The target is a bacterial DNA-binding helix-turn-helix protein.

Target sequence: MNEQLKNEEFRKEWEENQPEMDIIRAMADARISQNLTQKELAERTGINQADISKLENGTRNPSLKLLKRLADGMGMDLKLVFTPKEPQNLKLAK

Starting nanobody, numbered sequentially along the chain: QVQLQESGGGLVQAGGSLRLSCTYSGQSFRYALMGWFRQAPGKERETVATISAFLGIAQYADAVKGRFTISRDNAKDTVYLEMNSLKPEDTAVYYCASRDGRGDSGAPWNWGQGTQVTVSS

The two are predicted to dock like this:
Amino acid sequence: MNEQLKNEEFRKEWEENQPEMDIIRAMADARISQNLTQKELAERTGINQADISKLENGTRNPSLKLLKRLADGMGMDLKLVFTPKEPQNLKLAK
Amino acid sequence: QVQLQESGGGLVQAGGSLRLSCTYSGQSFRYALMGWFRQAPGKERETVATISAFLGIAQYADAVKGRFTISRDNAKDTVYLEMNSLKPEDTAVYYCASRDGRGDSGAPWNWGQGTQVTVSS
């Protein structure tokens, strides 16, 4: 495997573990839990289905206003939770 | 090729408790919407509870709210149904089911073999 492909896979995994990816996963997860298609959510919210698709594919960062509209269309409340990091010290990596 | 195996069914007295388990064999458990369904003799299969893949959002049928709890353990590729305050009307074959939780498709459910739960009065 060439070095460029390894770097791209590492970058993708690193990006998938960022908080913004959690938001994207959470939005898709919430829609699916309510048994809604992207088209049905678009109809409920007036948001273009293509924009919902782009959000869920990670090609577009969601604004807070957009998240609120989507949550309303799913019949859900949007809550922000901050979790403290673990208190243990991180060991030095080589 | 998802395979689902239920366990934990049996005979229990009304007011009692059971815990059902379902092991998922496949590569995609972390993306799967998981559910428990039940079917009593002569009746249609009905949803009991579902739990989403990432946030763990649980949904329950009205008849079991407050009495049943669905949970998942992604480290063990296992989903559970804790059933408390059981009633004779909870008697049914209970099926574990999984569905791909990614994308926009209404993917079909994959079904387990079922486990019998019998609640005596």
């Amino acid at each position: 495997m060439n070095e460029q492909l390894k770097n791209e896979e590492f970058r993708k995994e690193w990006e998938e573990n960022q908080p913004e990816m959690d938001i994207i996963r959470a939005m898709a997860d919430a829609r699916i839990s309510q048994n809604l298609t992207q088209k049905e959510l678009a109809e409920r919210t007036g948001i273009n289905q293509a924009d919902i698709s782009k959000l869920e594919n990670g090609t577009r960062n969601p604004s807070l206003k957009l998240l609120k509209r989507l949550a309303d269309g799913m019949g859900m409340d949007l809550k922000l939770v901050f979790t403290p990091k673990e208190p243990q010290n991180l060991k030095l990596a080589k | 090729q998802v395979q689902l195996q239920e366990s934990g069914g049996g005979l229990v007295q009304a007011g009692g408790s059971l815990r059902l388990s379902c092991t998922y064999s496949g590569q995609s458990f972390r993306y799967a919407l998981m559910g428990w369904f039940r079917q009593a003799p002569g009746k249609e299969r009905e949803t009991v509870a579902t739990i989403s893949a990432f946030l763990g959002i649980a949904q329950y049928a009205d008849a079991v709210k407050g009495r049943f709890t669905i949970s998942r353990d992604n480290a063990k590729d296992t989903v559970y149904l804790e059933m408390n305050s059981l009633k004779p009307e909870d008697t049914a074959v209970y099926y574990c089911a999984s569905r791909d939780g990614r994308g926009d498709s209404g993917a079909p459910w994959n079904w387990g073999q079922g486990t019998q739960v019998t609640v005596s009065s």

Nothing here is measured in a lab: every structure and every outcome is a computed prediction.

## Step 1: positions 55 and 99

We change the binder's leucine 55 to glutamate in CDR2 and arginine 99 to asparagine in CDR3. The starting nanobody, our first reference, has no reliable placement on the target, so neither residue has known partners.

This variant is predicted to bind more weakly than the reference. Its placement is also uncertain, so contacts cannot tell us why, and we keep the starting sequence.

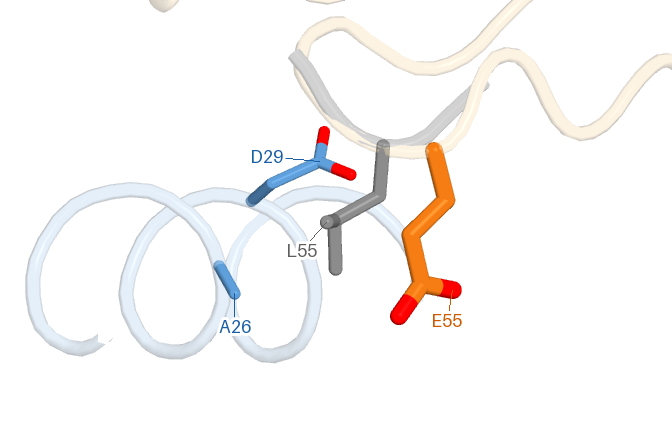
Leucine 55 to glutamate near the target's Ala26 and Asp29, with the old side chain in gray, the new one in orange and target residues in blue. Each close-up shows one of several predicted models, with close polar atoms joined by dashes; some don't hold up in repeat predictions, and the text doesn't count them.

## Step 2: positions 52 and 104

Next come serine 52 to arginine in CDR2 and aspartate 104 to glutamate in CDR3, again with no starting contacts to go on.

Relative to the reference, the pair weakens the predicted association. Both side chains grow longer, but with no trustworthy complex we cannot blame either. Neither is kept.

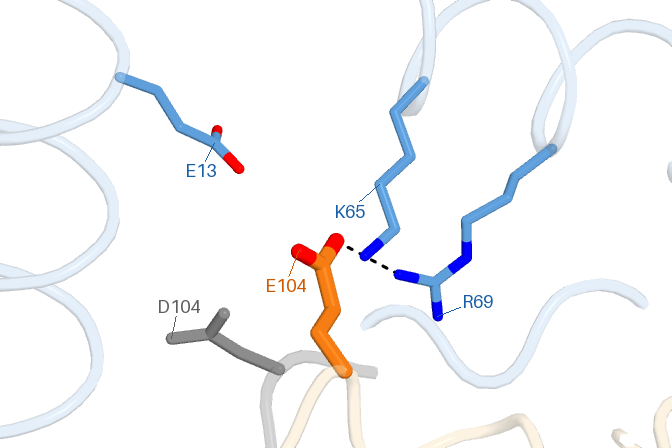
Aspartate 104 to glutamate, with the designs overlaid and the target's Glu13, Lys65 and Arg69 drawn.

## Step 3: positions 54, 55 and 99

We try phenylalanine 54 to tyrosine, leucine 55 to asparagine and arginine 99 to glutamine. None has an established partner.

The combination seems to hurt predicted binding. It makes CDR2 more polar and removes a positive charge from CDR3, but the unsettled model offers no explanation. The reference stays.

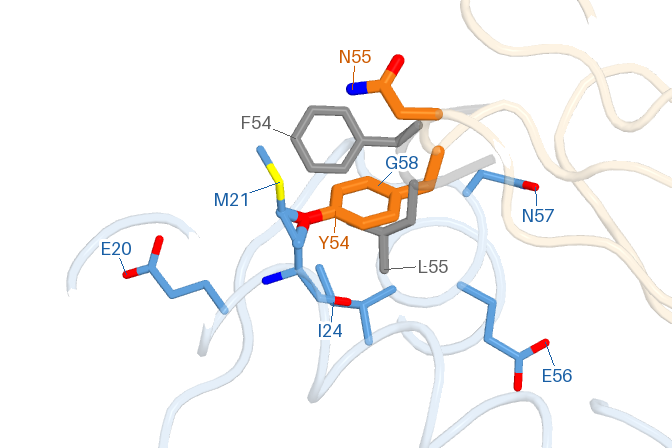
Phenylalanine 54 to tyrosine and leucine 55 to asparagine, overlaid near the target's Glu20, Met21, Ile24 and Glu56.

## Step 4: positions 55 and 101

Now take leucine 55 to isoleucine and, in CDR3, glycine 101 to leucine, starting from the same unplaced nanobody.

Predicted binding strength is higher than for the reference, and a definite arrangement appears. Ile55 rests against the target's Ala26 and Asp29, with its backbone hydrogen-bonded to Asp29. Leu101 lies against the target's Ile32, Asn35 and Thr37, and its backbone bonds to Arg31.

Leucine supplies a nonpolar surface that glycine lacks, plausibly anchoring CDR3 where a target helix runs into a loop. We cannot divide the credit, and both changes enter the new reference.

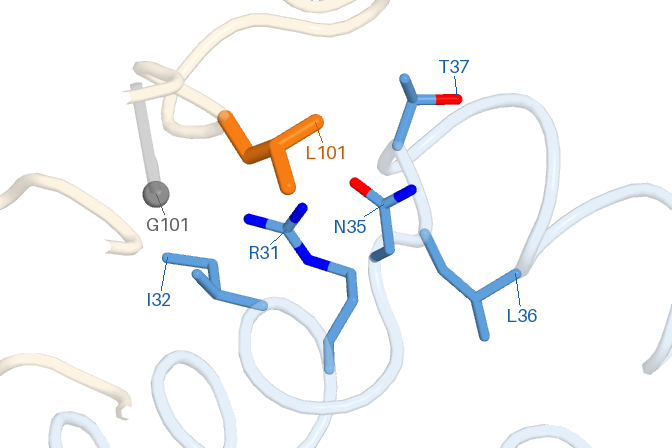
Glycine 101 to leucine, overlaid among the target's Arg31, Ile32, Asn35, Leu36 and Thr37.

## Step 5: position 103

The change is glycine 103 to histidine, at a CDR3 position that only grazes the target's Gln38.

Carrying it, the binder is predicted to interact more weakly than the reference. His103 just brushes the target's Thr37. CDR2 gains contacts with the target's Ala28 and Asp29, but the binder's Phe54 leaves Ala26 and its Gln59 loses a hydrogen bond to Gln34. Perhaps the loop needs glycine's flexibility, though these mixed shifts do not settle it. Glycine stays.

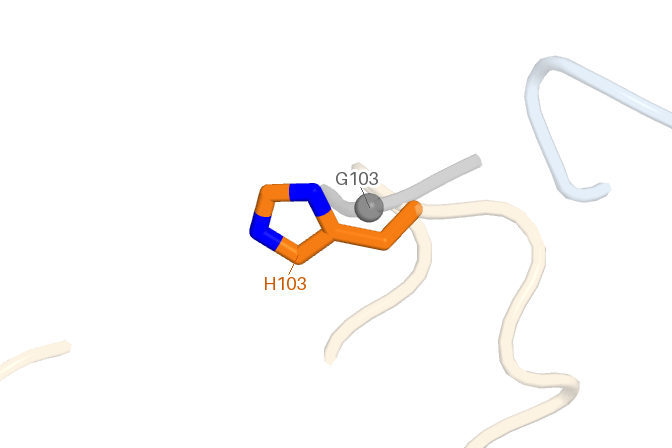
Glycine 103 to histidine, with no target residue near enough to draw.

## Step 6: positions 31, 33 and 105

In CDR1 we change tyrosine 31 to phenylalanine and leucine 33 to proline, and in CDR3 serine 105 to proline. Tyr31 has no steady partner, Leu33 sits against the target's Ile32 and Asn35, and Ser105 skims Thr37.

Set against the reference, the variant is far inferior in predicted binding and can no longer be placed reliably. Proline restricts the backbone and removes its hydrogen-bond donor, so either proline could distort a loop. We drop all three changes.

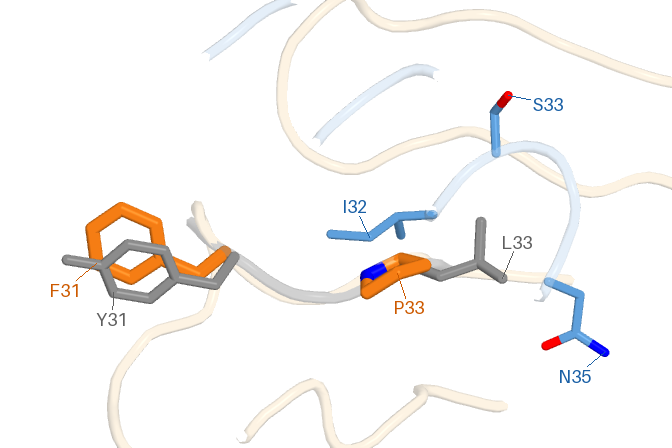
Leucine 33 to proline and tyrosine 31 to phenylalanine, overlaid near the target's Ile32, Ser33 and Asn35.

## Step 7: positions 29, 31 and 105

Here we have phenylalanine 29 to threonine, tyrosine 31 to tryptophan and serine 105 to threonine. The two CDR1 residues make no consistent target contact, and Ser105 only grazes the target's Thr37.

This variant is predicted to bind more strongly than the reference. Trp31 reaches the target's Ala28 and Glu56, while the threonines engage no more than their predecessors. The binder's Gly56 gains a backbone bond to the target's Asp29, although Phe54 loses Ala26 and Gln59 loses its bond to Gln34.

The larger ring's reach is a plausible explanation, but it is not tested alone. All three changes go forward.

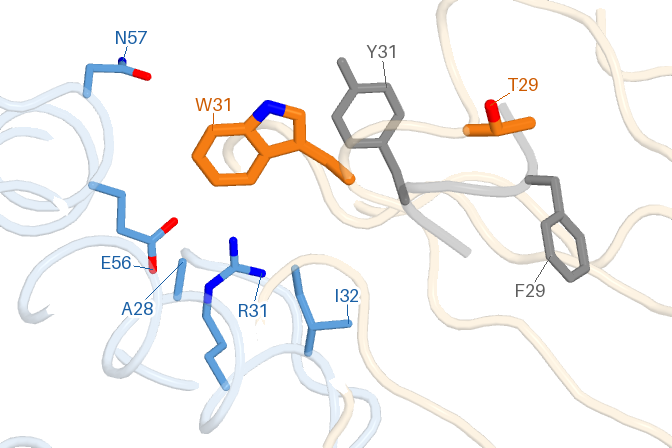
Tyrosine 31 to tryptophan and phenylalanine 29 to threonine, with the target's Ala28, Arg31, Ile32, Glu56 and Asn57.

## Step 8: positions 52, 99 and 104

We change serine 52 to aspartate, arginine 99 to methionine and aspartate 104 to isoleucine. Ser52 hydrogen-bonds to the target's Asp29 and touches Ser33. Arg99 bonds to the target's Asn35. Asp104 uses its backbone to bond to the target's Thr37 and Lys39, and leans on Gln49.

Relative to the reference, these changes greatly weaken the predicted association, leaving no dependable placement. Asp52 would face another negative charge, and methionine cannot reproduce arginine's hydrogen bond. Any of the three might contribute, and none is kept.

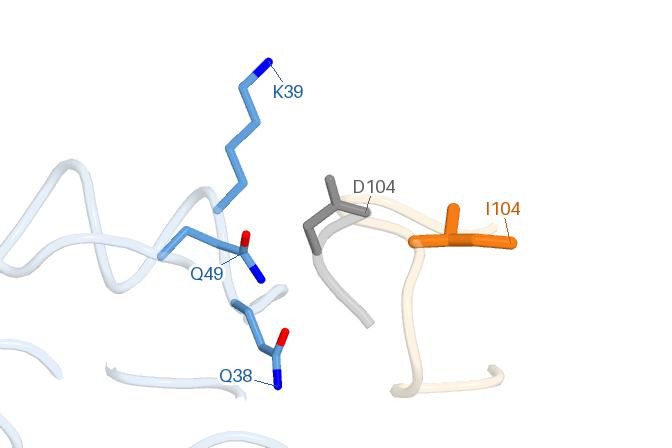
Aspartate 104 to isoleucine, overlaid beside the target's Gln38, Lys39 and Gln49.

## Step 9: position 104

Now consider aspartate 104 to asparagine alone, at the residue that meets the target's Thr37, Lys39 and Gln49.

The change seems not to matter for predicted binding. Asn104 keeps those contacts and adds hydrogen bonds to the backbone of the target's Gln38 and Lys39. Since asparagine has much the same shape without the charge, backbone pairing probably matters more here than charge. The reference retains aspartate.

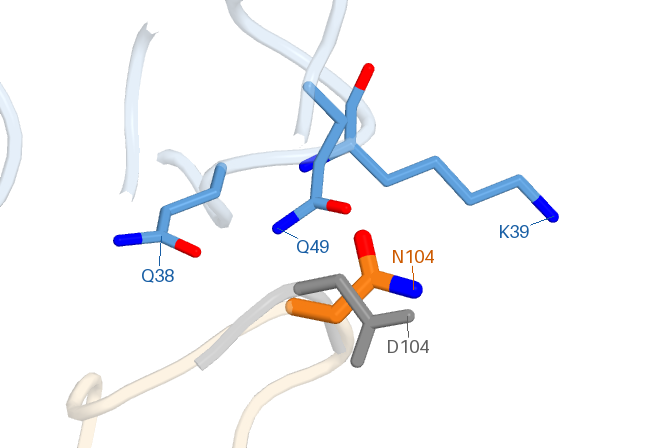
Aspartate 104 to asparagine beside the target's Gln38, Lys39 and Gln49.

## Step 10: positions 31, 57 and 104

The changes are tryptophan 31 to methionine, isoleucine 57 to tyrosine and aspartate 104 to glutamate. On the target, Trp31 contacts Ala28 and Glu56, Ile57 contacts Asp29 and Ser33, and Asp104 bonds to Thr37 and Lys39.

Predicted binding strength is far lower than for the reference. Met31 merely brushes the target's Ile32, and Tyr57 keeps Ser33 but trades Asp29 for Met76. Glu104 only skims its former partners, and the binder's Gly56 loses its bond to Asp29. All three loops appear to loosen, so we cannot single out a cause. The reference stands.

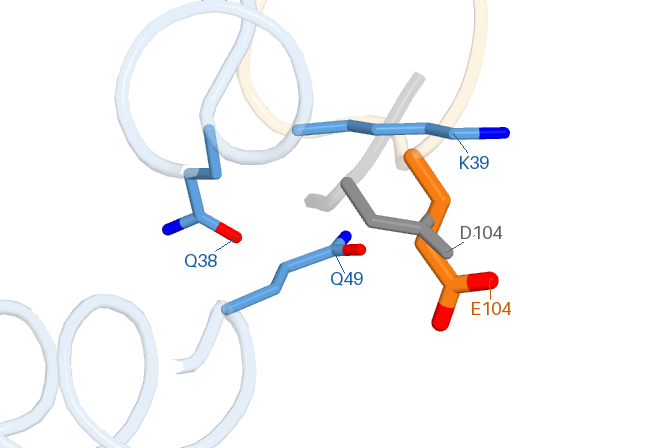
Aspartate 104 to glutamate beside the target's Gln38, Lys39 and Gln49.

## Step 11: positions 52, 54 and 109

We try serine 52 to methionine, phenylalanine 54 to asparagine and tryptophan 109 to asparagine. Ser52 and the backbone of Phe54 both bond to the target's Asp29, and Phe54 also covers Arg25. Trp109, in CDR3, has only a glancing contact with the target's Asn35.

Carrying these, the binder forms a much weaker predicted interaction than the reference, with no clear placement. Losing the serine hydroxyl could disrupt the bonding around Asp29, while losing tryptophan might unsettle CDR3 itself. We discard the set.

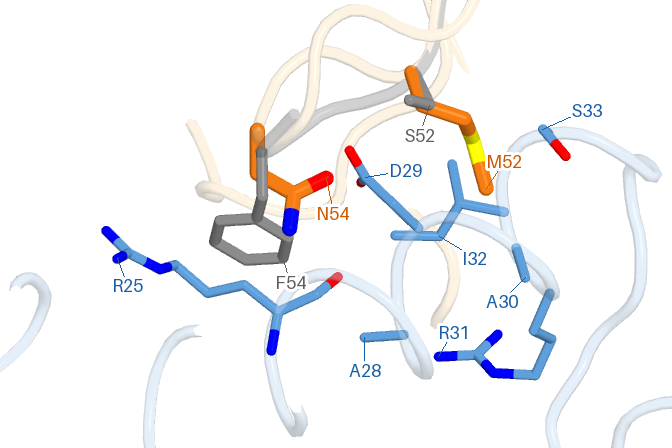
Serine 52 to methionine and phenylalanine 54 to asparagine, overlaid near the target's Arg25, Asp29 and Ser33.

## Step 12: positions 33, 57 and 101

Next are leucine 33 to tyrosine, isoleucine 57 to valine and leucine 101 to arginine. Both leucines lie against the target's Ile32 and Asn35, while Ile57 rests on Asp29 and Ser33.

Compared with the reference, predicted binding is far inferior, and the complex becomes uncertain. Tyrosine may crowd the patch around the target's Ile32, and arginine would bring a positive charge near its Arg31. Nothing is carried forward.

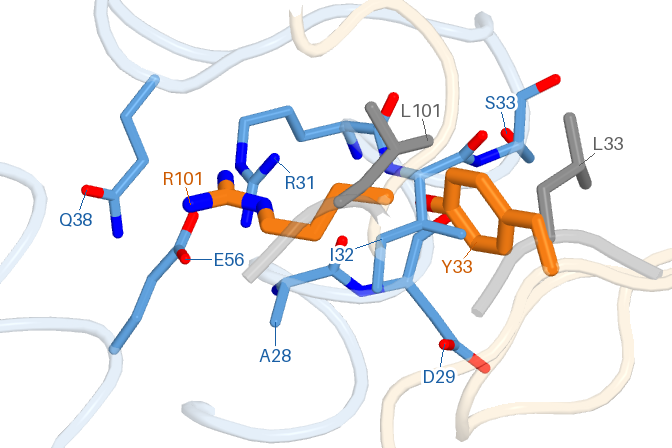
Leucine 101 to arginine and leucine 33 to tyrosine, overlaid near the target's Arg31, Ile32, Ser33 and Gln38.

## Step 13: position 33

This step isolates leucine 33 to tyrosine, at the CDR1 contact with the target's Ile32 and Asn35.

The variant is expected to bind much more weakly than the reference, and it too lacks a credible placement. A long, rigid ring probably does not fit where leucine does. This change alone could account for the previous result, which therefore says little about Val57 or Arg101. Leucine stays.

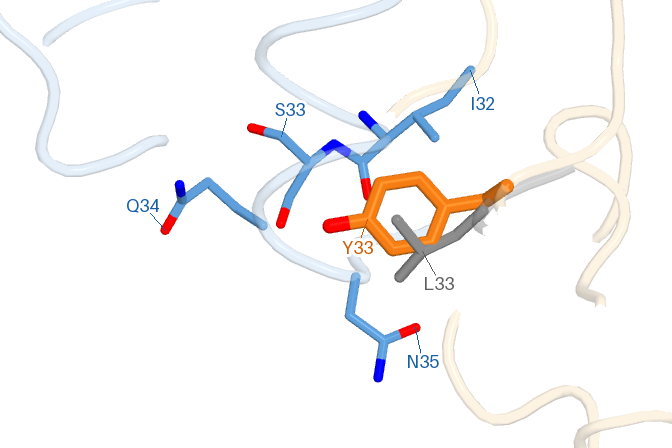
Leucine 33 to tyrosine, overlaid beside the target's Ile32, Ser33, Gln34 and Asn35.

## Step 14: positions 54 and 55

We change phenylalanine 54 to valine and isoleucine 55 to glycine. Phe54 contacts the target's Arg25, Ile55 contacts Ala26, and both touch Asp29 and bond to it through their backbones.

Relative to the reference, the predicted association is essentially unaltered. Both backbone bonds survive, though the contacts with Arg25 and Ala26 go. Elsewhere, the binder's Ala53 and Gly56 lose their bonds to the target's Asp29, Trp31 leaves Ala28, and Leu33 gains Ser33. The backbone at 54 and 55 seems to matter more than side-chain bulk. We keep the reference.

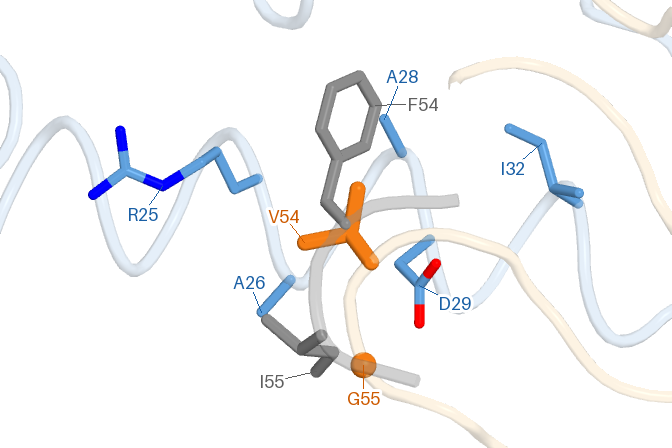
Phenylalanine 54 to valine and isoleucine 55 to glycine near the target's Arg25, Ala26 and Asp29.

## Step 15: position 53

The change is alanine 53 to leucine, at a CDR2 residue whose backbone bonds to the target's Asp29.

It seems to help predicted binding, even though Leu53 only grazes Asp29. The binder's Arg30 gains a hydrogen bond to the backbone of the target's Glu56, and Leu33 gains contact with Ser33. Meanwhile Trp31 leaves the target's Ala28, and Gly56 loses its bond to Asp29.

Leucine's own contacts do not explain the gain; it may work by repositioning the neighboring loops. This becomes the reference.

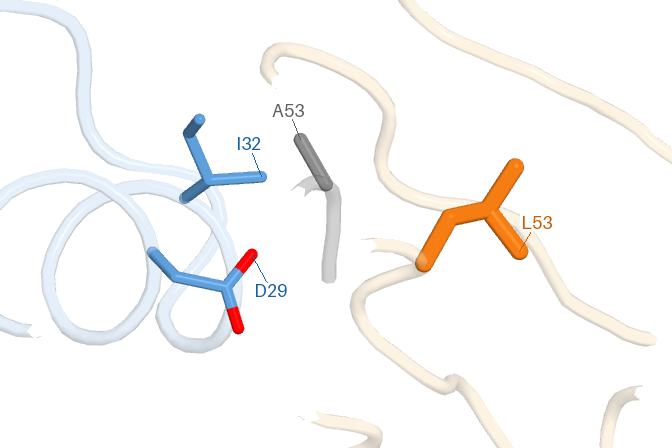
Alanine 53 to leucine near the target's Asp29 and Ile32.

## Step 16: position 32

We try alanine 32 to asparagine, at a CDR1 position in faint contact with the target's Ile32.

Predicted binding strength is about level with the reference, and Asn32 is just as peripheral. The binder's Trp31 and Phe54 regain the target's Ala28 and Ala26, respectively, while Arg30 loses its bond to Glu56. These small shifts may offset one another. Alanine remains.

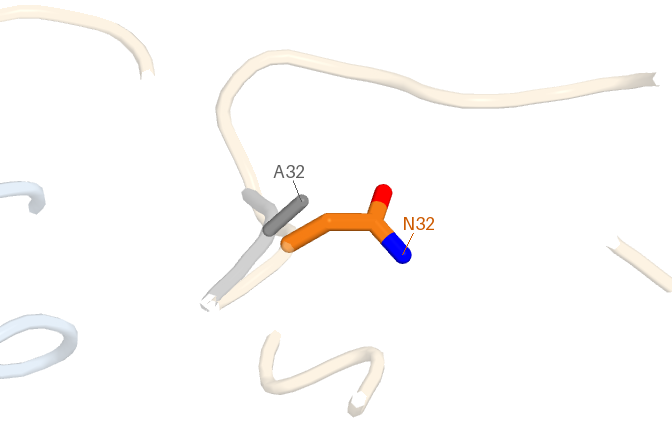
Alanine 32 to asparagine, overlaid, with no target residue close enough to show.

## Step 17: position 52

Now take serine 52 to lysine. The serine hydrogen-bonds to the target's Asp29 and sits against Ser33.

Carrying lysine, the binder is predicted to interact far more weakly than the reference, and its placement becomes unreliable. A positive charge beside aspartate looks attractive, but there is probably room only for a small side chain. That fits the arginine, aspartate and methionine variants too, although each included other changes. Serine stays.

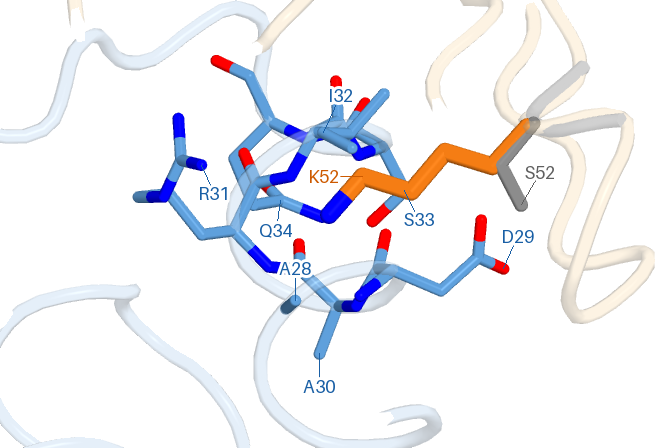
Serine 52 to lysine, overlaid near the target's Asp29, Ala30, Ile32 and Ser33.

## Step 18: position 54

Here we change phenylalanine 54 to lysine. Phe54 lies against the target's Arg25 and Asp29, with a backbone bond to Asp29.

Set against the reference, the variant's predicted binding is inferior. Lys54 forms a salt bridge with Asp29, and the binder's Arg30 no longer sits close to the like charge of the target's Arg25. However, position 54 loses its backbone bond and its contact with Arg25. Valine kept that bond in a variant that held level, so the bond is the likelier loss to matter. We keep phenylalanine.

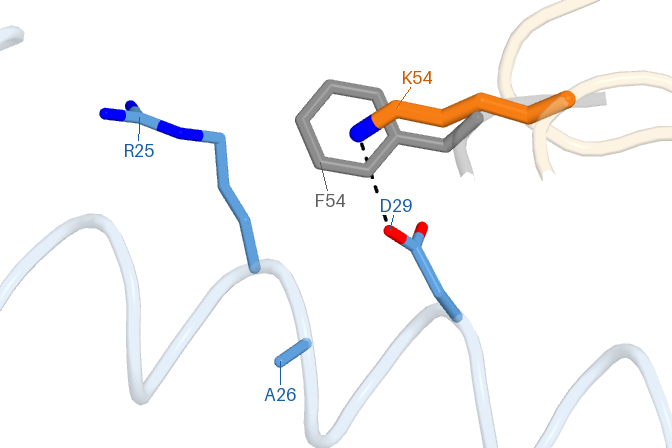
Phenylalanine 54 to lysine beside the target's Arg25, Ala26 and Asp29.

## The resulting design

The best design overall is the reference from step 15: QVQLQESGGGLVQAGGSLRLSCTYSGQSTRWALMGWFRQAPGKERETVATISLFIGIAQYADAVKGRFTISRDNAKDTVYLEMNSLKPEDTAVYYCASRDLRGDTGAPWNWGQGTQVTVSS

It differs from the start at Thr29, Trp31, Leu53, Ile55, Leu101 and Thr105. Its predicted binding is far better than the starting nanobody's, although the modelled interface is only moderately certain.

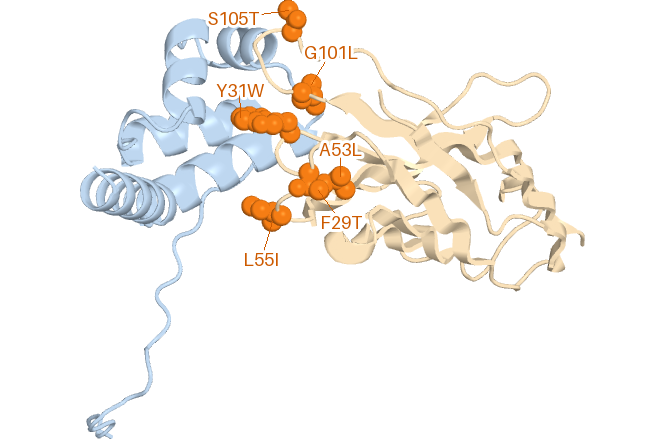
The whole final complex, with the target pale blue, the binder pale orange and the side chains that differ from the start as orange spheres.

## What this target wants

The predictions favor a binder that follows the target's helix from Arg25 to Gln34 and continues over the adjoining loop. Around the target's Asp29, they favor a small hydrogen-bonding serine at binder position 52 and backbone bonds from 54 and 55, where smaller side chains are tolerated. Leucine is favored at 53, apparently indirectly.

Around the target's Ile32, they favor nonpolar side chains: leucine at binder position 33 and, with less direct evidence, tryptophan at 31 and leucine at 101. The binder's Ile57 rests on the target's Ala30 and Ser33, while Gln59 bonds to Ser33 and Gln34, and Arg99 to Asn35. At binder position 104, a short polar residue, aspartate or asparagine, suits backbone pairing with the target's Gln38 and Lys39.

The predictions argue against tyrosine at binder position 33, histidine in place of Gly103, and lysine at 52 or 54. Even beside the target's negatively charged Asp29, they favor close fit and backbone hydrogen bonds over an added positive charge.